# Mutating an antibody against a bacterial XRE family regulator

The target is a bacterial XRE family transcriptional regulator: MITELGKHLRKIRIDHGEILKNMADKLGVTSSFLSAVEIGKRNIPDGWIDNISQWYDLDQSETQALKEEAALAVTSTKINLINAGSKQRNAALIFARNFGDLSDEEAQVILNMFKGRS

The starting antibody Fv, numbered sequentially along its heavy (H:) and light (L:) chains: VH: EVQLVESGGGLVQPGGSLRLSCAASGFDDDYNVFHWVRQAPGKGLEWVASIIVASGSTYYADSVKGRFTISADTSKNTAYLQMNSLRAEDTAVYYCARLKYSGGRIIPGFAYWGQGTLVTVSS VL: DIQMTQSPSSLSASVGDRVTITCRASQSIRRLLAWYQQKPGKAPKLLIYSASTLLSGVPSRFSGSRSGTDFTLTISSLQPEDFATYYCQQYLNYPYTFGQGTKVEIK

This is the structural model for those sequences.
């Protein structure tokens, strides 16, 4: 089943007269790898959205839409704690433990806290 | 540190063959695309061939199609250019080039170049 | 194939001059254009990618711009080390193609 990210990537290709192989070549991967990202079997690699935005001359609005769609396609994520202080480490661990129980309202509060940050 | 080192150039008669190598070192990413670019004496730059190692996809300039073959050996992080049926107009310095991969981003443009290897095709 | 037409083929300039080199694509390449500097006997050196983005470590006197299919490299105040040949290159599609080069000579 294709994700919203995958539908968007296919639209970008269609608008530029490309097939799957053309975009995969630009990203340095196989067509199978790109297809797996589009159907949600793989998380989109870091930096891909910026590369795609650059290759296809996307404006900021469309680039942001891709970032949001990529975030919704993620099934897991990692928080690197190597340089984290004690408070940041505890917050991350408590957050990970309790994330599945957040309400939509609580999630919106977290989103608002980081508004304007990448 | 990142390096590209070409080798295999030399003097060869028309119709002959040479195999160029491009040894890459210091790259710690999965982005693995090699390009060959040549420059005839006193002339401009001409792209020759590319390989996307992950997929095995290859691309060639029309001037070399059917005569040159690009390949790669991932265990050695090395690309090759097999040049057959060489002609006088193939005389050039041959450069290996790659893109820079930084912070998860592919920076387009050939940021890395080798020193070049001279191929002279002369009767 | 996408042709890149570069002008002028050569120019003479003095240290401190503002230098402008142009490159025109035969069709839209969006912003997928790079600029290279090459000194005799050396490999080319990437200066600019995506038409206007300087590679890290390139002096700020270099800049690039785009107007449609016309691309410009500007050196705001020419320095002695800037005497070289400059090439544009499109990377929208294979075959990748270069302009024929612009030689910048000391006057």
């Amino acid at each position: 089943m294709i994700t919203e990210l995958g539908k968007h990537l296919r639209k970008i290709r269609i608008d530029h007269g490309e097939i799957l192989k053309n975009m995969a070549d630009k990203l340095g991967v196989t067509s199978s790898f790109l297809s797996a990202v589009e159907i949600g079997k793989r998380n989109i690699p870091d930096g891909w959205i910026d590369n795609i935005s650059q290759w296809y001359d996307l404006d900021q609005s469309e680039t942001q839409a891709l970032k949001e769609e990529a975030a919704l396609a993620v099934t897991s994520t990692k928080i690197n704690l190597i340089n984290a202080g004690s408070k940041q480490r505890n917050a991350a661990l408590i957050f990970a433990r309790n994330f599945g129980d957040l309400s939509d309202e609580e999630a919106q509060v977290i989103l608002n806290m980081f508004k304007g940050r990448s | 540190e990142v390096q590209l080192v070409e080798s295999g150039g030399g003097l060869v008669q028309p119709g002959g063959s040479l195999r160029l190598s491009c040894a890459a070192s210091g790259f710690d990413d999965d982005y693995n695309v090699f390009h060959w670019v040549r420059q005839a004496p006193g002339k401009g730059l001409e792209w020759v061939a590319s390989i996307i190692v992950a997929s095995g996809s290859t691309y060639y300039a029309d001037s070399v199609k059917g005569r040159f073959t690009i390949s790669a050996d991932t265990s050695k992080n090395t690309a090759y250019l097999q040049m057959n049926s060489l002609r006088a107009e193939d005389t050039a310095v041959y450069y290996c080039a790659r893109l820079k991969y930084s912070g998860g981003r592919i920076i387009p443009g050939f940021a890395y170049w080798g020193q070049g290897t001279l191929v002279t095709v002369s009767s | 194939d996408i042709q890149m037409t570069q002008s002028p083929s050569s120019l003479s300039a003095s240290v401190g001059d503002r230098v402008t080199i142009t490159c025109r694509a035969s069709q839209s390449i969006r912003r997928l254009l790079a600029w290279y500097q090459q000194k005799p006997g050396k490999a080319p050196k990437l200066l600019i990618y995506s038409a206007s983005t300087l590679l890290s470590g390139v002096p700020s006197r270099f800049s690039g711009s785009r107007s449609g299919t016309d691309f410009t490299l500007t050196i705001s105040s020419l320095q002695p080390e800037d005497f070289a040949t400059y090439y544009c290159q499109q990377y929208l599609n294979y075959p990748y193609t270069f302009g024929q080069g612009t030689k910048v000579e000391i006057k």

Every structure and binding outcome here comes from computation, not measurement.

## CDR-L2 and CDR-L1

The starting design is the first parent, and residues without a chain prefix belong to the target. L:T53, in CDR-L2, makes no steady contact with the target. Is L:T53N predicted to loosen the binder's hold?

Result: No, the predicted hold is about the same, and the parent stays. The asparagine cannot be placed with confidence, so little can be said about its contacts.

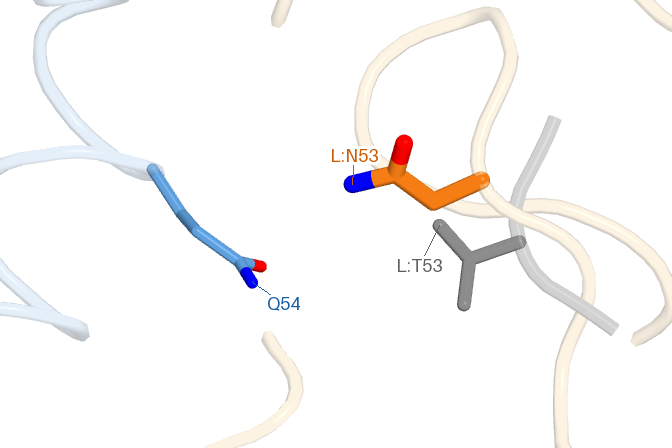
L:T53N near target Q54, with the old side chain in gray, the new one in orange and the target in blue. Each close-up shows one of several predicted models, with close polar atoms joined by dashes; the description keeps to bonds found in a majority of the models.

L:L32, in CDR-L1, packs against the target's W55. Should L:L32N be considered a gain-of-binding mutant?

Result: Yes, it is predicted to gain binding, and it becomes the parent. Asparagine still rests against W55 and adds a hydrogen bond to its backbone. H:I106 now meets W55 too, while H:P108 and L:Y91 lose touch with it. The amide probably helps by satisfying a backbone group that leucine's side chain cannot bond to.

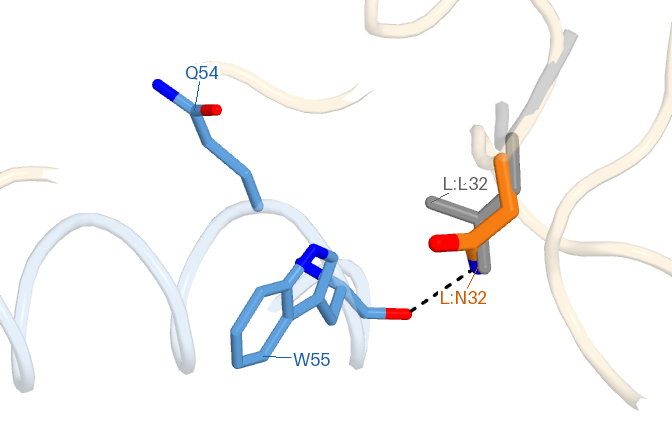
L:L32N with target Q54 and W55.

## CDR-H3 and CDR-L3

H:I106, in CDR-H3, lies against the target's helical residues L27, N51 and W55, and makes a backbone hydrogen bond with N51. Compare H:I106L with the parent: which is predicted to bind more tightly?

Result: The parent is, so isoleucine stays. Leucine keeps the W55 contact and makes backbone hydrogen bonds with N51 and Q54, but no longer packs against L27 or N51. The two side chains are the same size, which suggests that isoleucine's branching close to the backbone fits this surface better.

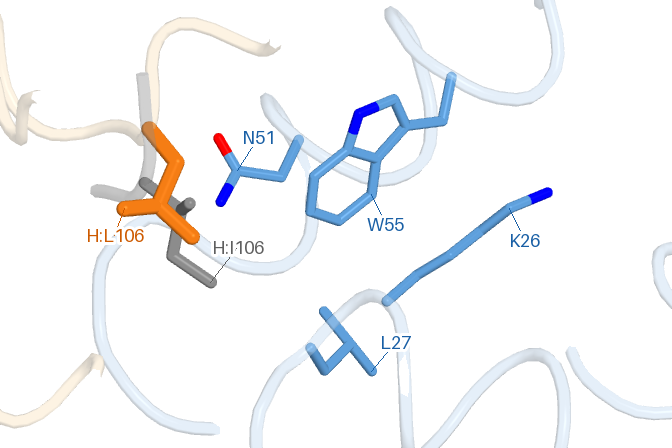
H:I106L with target K26, L27, N51 and W55.

H:G103, also in CDR-H3, only grazes D46 in a target loop. Does H:G103Y improve predicted recognition of the target?

Result: No, predicted recognition is essentially unaffected, and glycine stays. The tyrosine finds no lasting partner, so its ring apparently adds nothing to the interface.

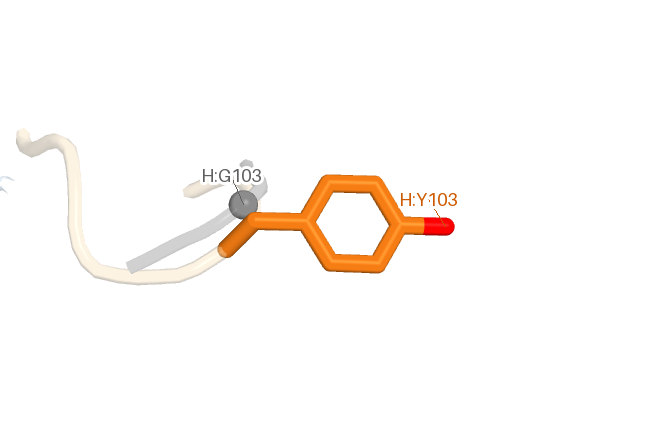
H:G103Y, with no target residue close enough to be drawn.

H:R105 forms a salt bridge with D50 in the starting design, but in the current parent this CDR-H3 residue merely brushes D46, G47, D50, N51 and Q54. Is H:R105Y expected to weaken the hold on the target?

Result: No, the predicted hold becomes much firmer, and this mutant is the new parent. Tyrosine settles against D50 and N51. A broad, rigid ring probably covers this stretch of helix more steadily than a flexible arginine, even though the positive charge is lost.

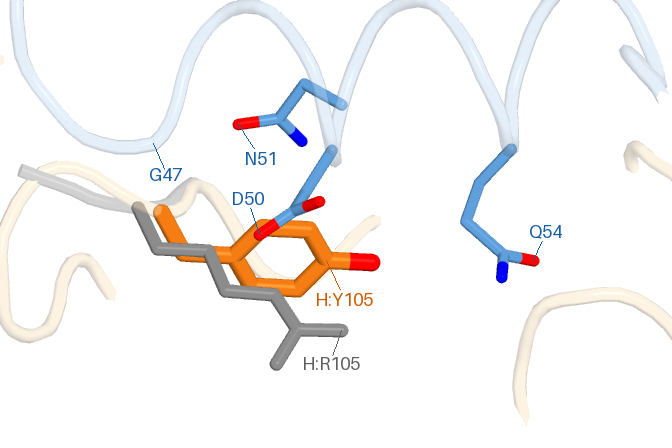
H:R105Y with target G47, D50, N51 and Q54.

L:L92, in CDR-L3, makes a backbone hydrogen bond with the target's K26. Does L:L92D count as a gain-of-binding mutant?

Result: Yes, predicted binding improves, and the mutation is carried forward. Aspartate loses the hydrogen bond and hardly reaches K26, so its own contacts do not explain the gain. Elsewhere, H:Y105 and L:R31 now pack against Q54, while L:R30 stops packing against H16. These shifts may contribute, as may a negative charge near the lysine, though no salt bridge appears.

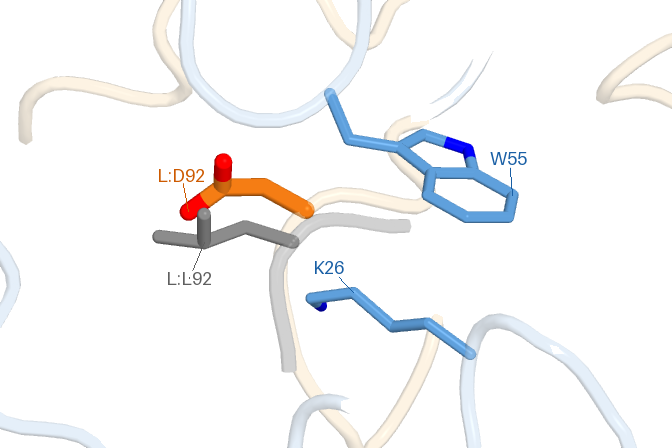
L:L92D with target K26 and W55.

In this parent, H:G103 still has only a glancing contact with D46. Between H:G103H and the parent, which is expected to bind more tightly?

Result: Neither; they look equivalent in the prediction, and the parent is kept. Like tyrosine, histidine makes no steady target contact. The position seems to tolerate a ring without bringing it into use.

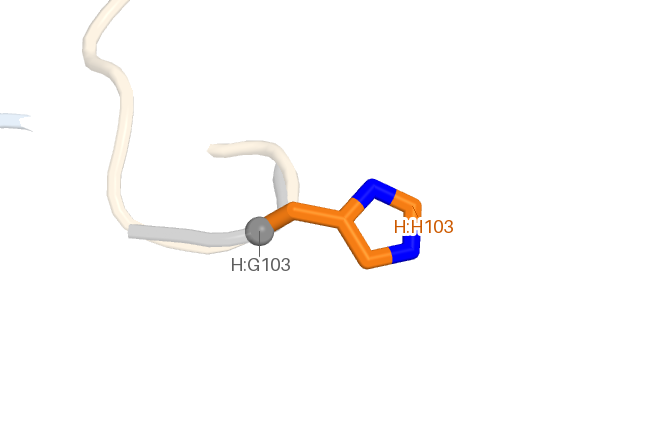
H:G103H, with no target residue near enough to be shown.

## The surfaces around D25 and Q54

H:I52, in CDR-H2, sits against D25 and G28, where a target helix gives way to a loop. Does H:I52R confer better predicted recognition?

Result: No, predicted recognition worsens sharply, and the mutation is dropped. Arginine packs against D25 and hydrogen-bonds to its backbone, but forms no salt bridge. The G28 contact disappears, and H:I106 loses its packing against N51. A long, charged side chain probably fits poorly where a compact one lies close to the target's glycine.

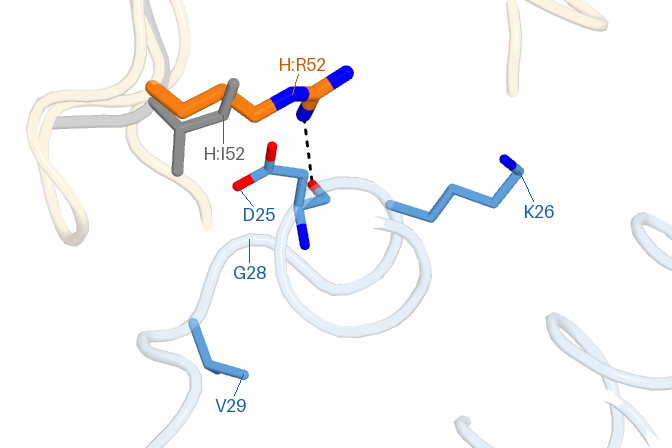
H:I52R with target D25, K26, G28 and V29.

L:R31, in CDR-L1, forms a salt bridge with D57, packs against Q54 and D57, and hydrogen-bonds to the backbone of S53. Is L:R31K predicted to reduce the binder's hold?

Result: No, the modelled hold barely changes, and arginine stays. Lysine preserves the salt bridge and packing, and trades the S53 hydrogen bond for one to Q54. Meanwhile H:Y105 and L:S50 lose their contacts with Q54. Either positive side chain seems able to serve D57, although no uncharged residue is tried here.

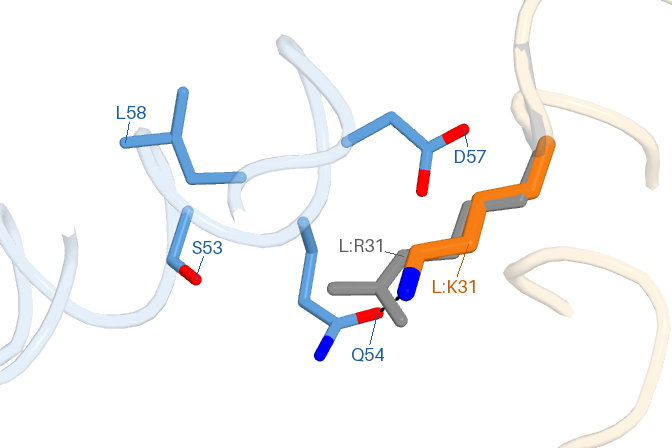
L:R31K with target S53, Q54, D57 and L58.

Back in CDR-H2, the parent's H:I52 rests on D25 and G28. Should H:I52V be classed as a gain-of-binding mutant?

Result: No, it is predicted to be neutral, and the parent stands. Valine keeps both contacts. H:S55 gains a hydrogen bond to D25, and H:Y105 stops packing against Q54. Taken with the arginine mutant, this suggests that the site suits a compact, branched hydrophobic residue, with isoleucine's extra carbon being dispensable.

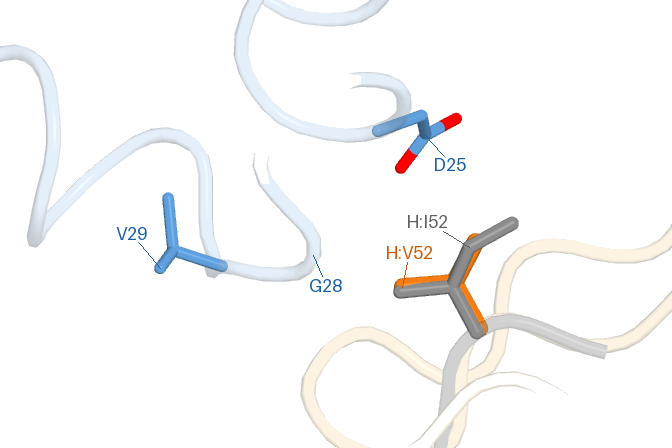
H:I52V with target D25, G28 and V29.

H:Y105 now packs against D50, N51 and Q54, and also hydrogen-bonds to Q54. Compare H:Y105E with the parent: which binds more tightly in the prediction?

Result: The parent does, and tyrosine is retained. Glutamate keeps a hydrogen bond to Q54, but gives up the ring's packing and brings a negative charge close to D50. L:R31 also loses its packing against Q54. Repulsion and lost coverage are both plausible causes. Since arginine also trails tyrosine, the ring seems more useful here than either charge.

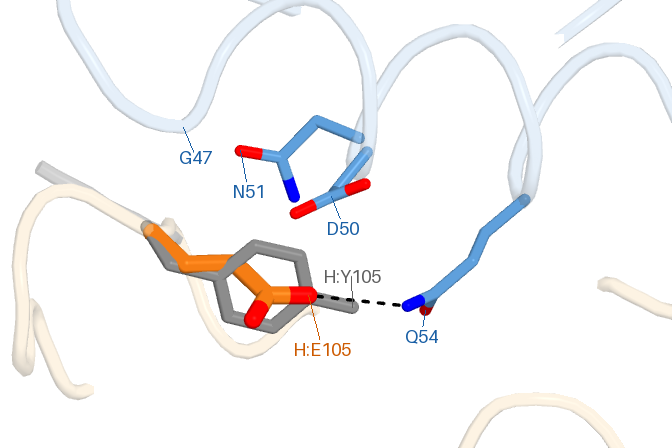
H:Y105E with target G47, D50, N51 and Q54.

## The surfaces around H16 and K21

L:R30, in CDR-L1, hydrogen-bonds to H16 and the backbone of W55, packs against Y56 and D57, and lies near the similarly charged K26. Is L:R30Y expected to improve recognition?

Result: No, predicted recognition is about the same, and the parent remains. Tyrosine lies against H16 and D57, without arginine's hydrogen bonds or Y56 contact. The H:S57 bond to K21 and the packing of H:Y105 against Q54 are also lost. Removing the positive charge near K26 may offset these losses.

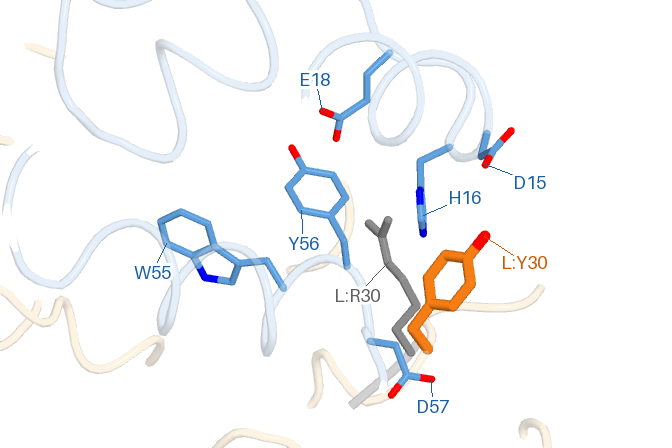
L:R30Y with target residues including H16, W55, Y56 and D57.

H:Y59, in CDR-H2, hydrogen-bonds to K21 and D25 on a target helix and packs against D25. Would H:Y59W be expected to loosen the hold?

Result: Yes, the predicted hold is weaker, so tyrosine stays. Tryptophan still lies against D25 but bonds to neither residue, and H:S57 loses its own hydrogen bond to D25. Tyrosine's hydroxyl probably supports a polar network that the larger ring cannot reproduce.

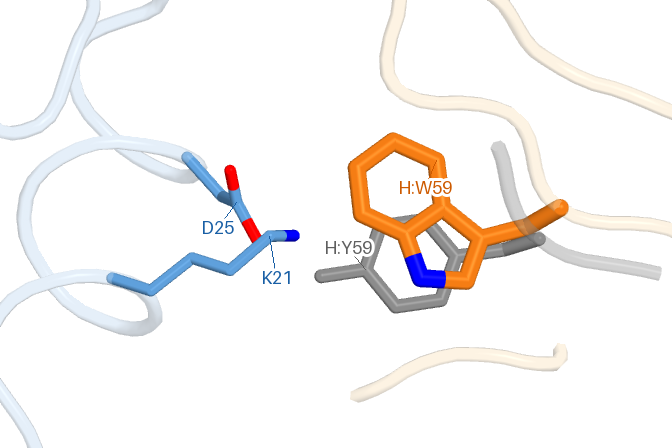
H:Y59W with target K21 and D25.

The parent's L:R30 retains its hydrogen bonds to H16 and W55, its packing against Y56 and D57, and its closeness to K26. Is L:R30L a gain-of-binding mutant?

Result: No, predicted binding is neutral, and the mutation is not kept. Leucine preserves the Y56 and D57 packing without the hydrogen bonds, while H:Y105 stops packing against Q54. As with tyrosine, relief of charge repulsion may balance the lost bonds.

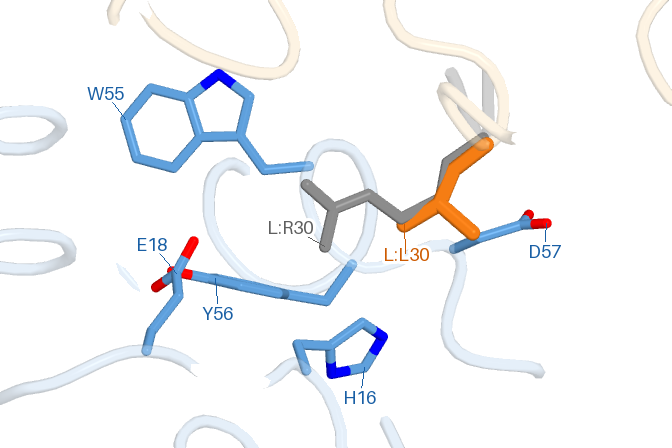
L:R30L with target H16, E18, W55, Y56 and D57.

## What the target wants from a binder

The best design is H:R105Y + L:L32N + L:L92D, predicted to bind far better than the starting antibody, with a confidently modelled interface.

Its sequence is: VH: EVQLVESGGGLVQPGGSLRLSCAASGFDDDYNVFHWVRQAPGKGLEWVASIIVASGSTYYADSVKGRFTISADTSKNTAYLQMNSLRAEDTAVYYCARLKYSGGYIIPGFAYWGQGTLVTVSS VL: DIQMTQSPSSLSASVGDRVTITCRASQSIRRNLAWYQQKPGKAPKLLIYSASTLLSGVPSRFSGSRSGTDFTLTISSLQPEDFATYYCQQYDNYPYTFGQGTKVEIK

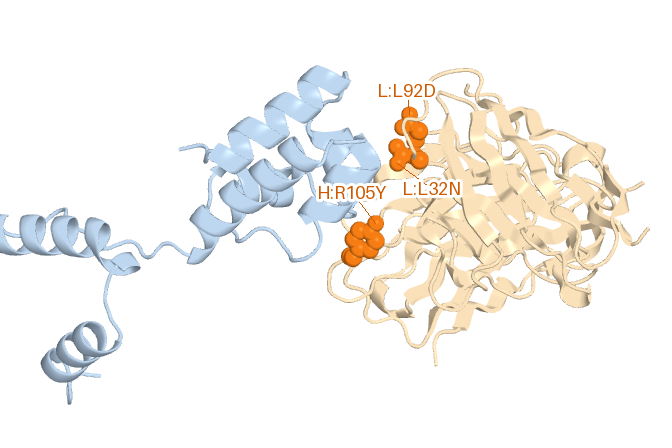
The final complex, with the target in pale blue, the binder in pale orange and the side chains that differ from the start as orange spheres.

On the target helix carrying D50, N51, Q54 and W55, the predictions favor close packing supported by hydrogen bonds. That means a tyrosine ring at H:105, the source of the largest predicted gain, isoleucine at H:106 reaching across to L27, and asparagine at L:32 bonding to the W55 backbone. Around K21, D25 and G28, they favor isoleucine or valine at H:52 and tyrosine at H:59. Aspartate is preferred to leucine at L:92, for reasons that remain uncertain.

Arginine and lysine at L:31 pair with D57 about equally well. H:Y31, H:S55, H:S57, L:S50 and the framework residue L:R66 also contact the target, but their importance is untested. L:30 accepts varied side chains, and the mutations tried at H:103 and L:53 make little difference.

The predictions argue against a long, charged residue at H:52, a negative charge beside D50 at H:105, and seemingly conservative swaps that give up packing at H:106 or hydrogen bonds at H:59.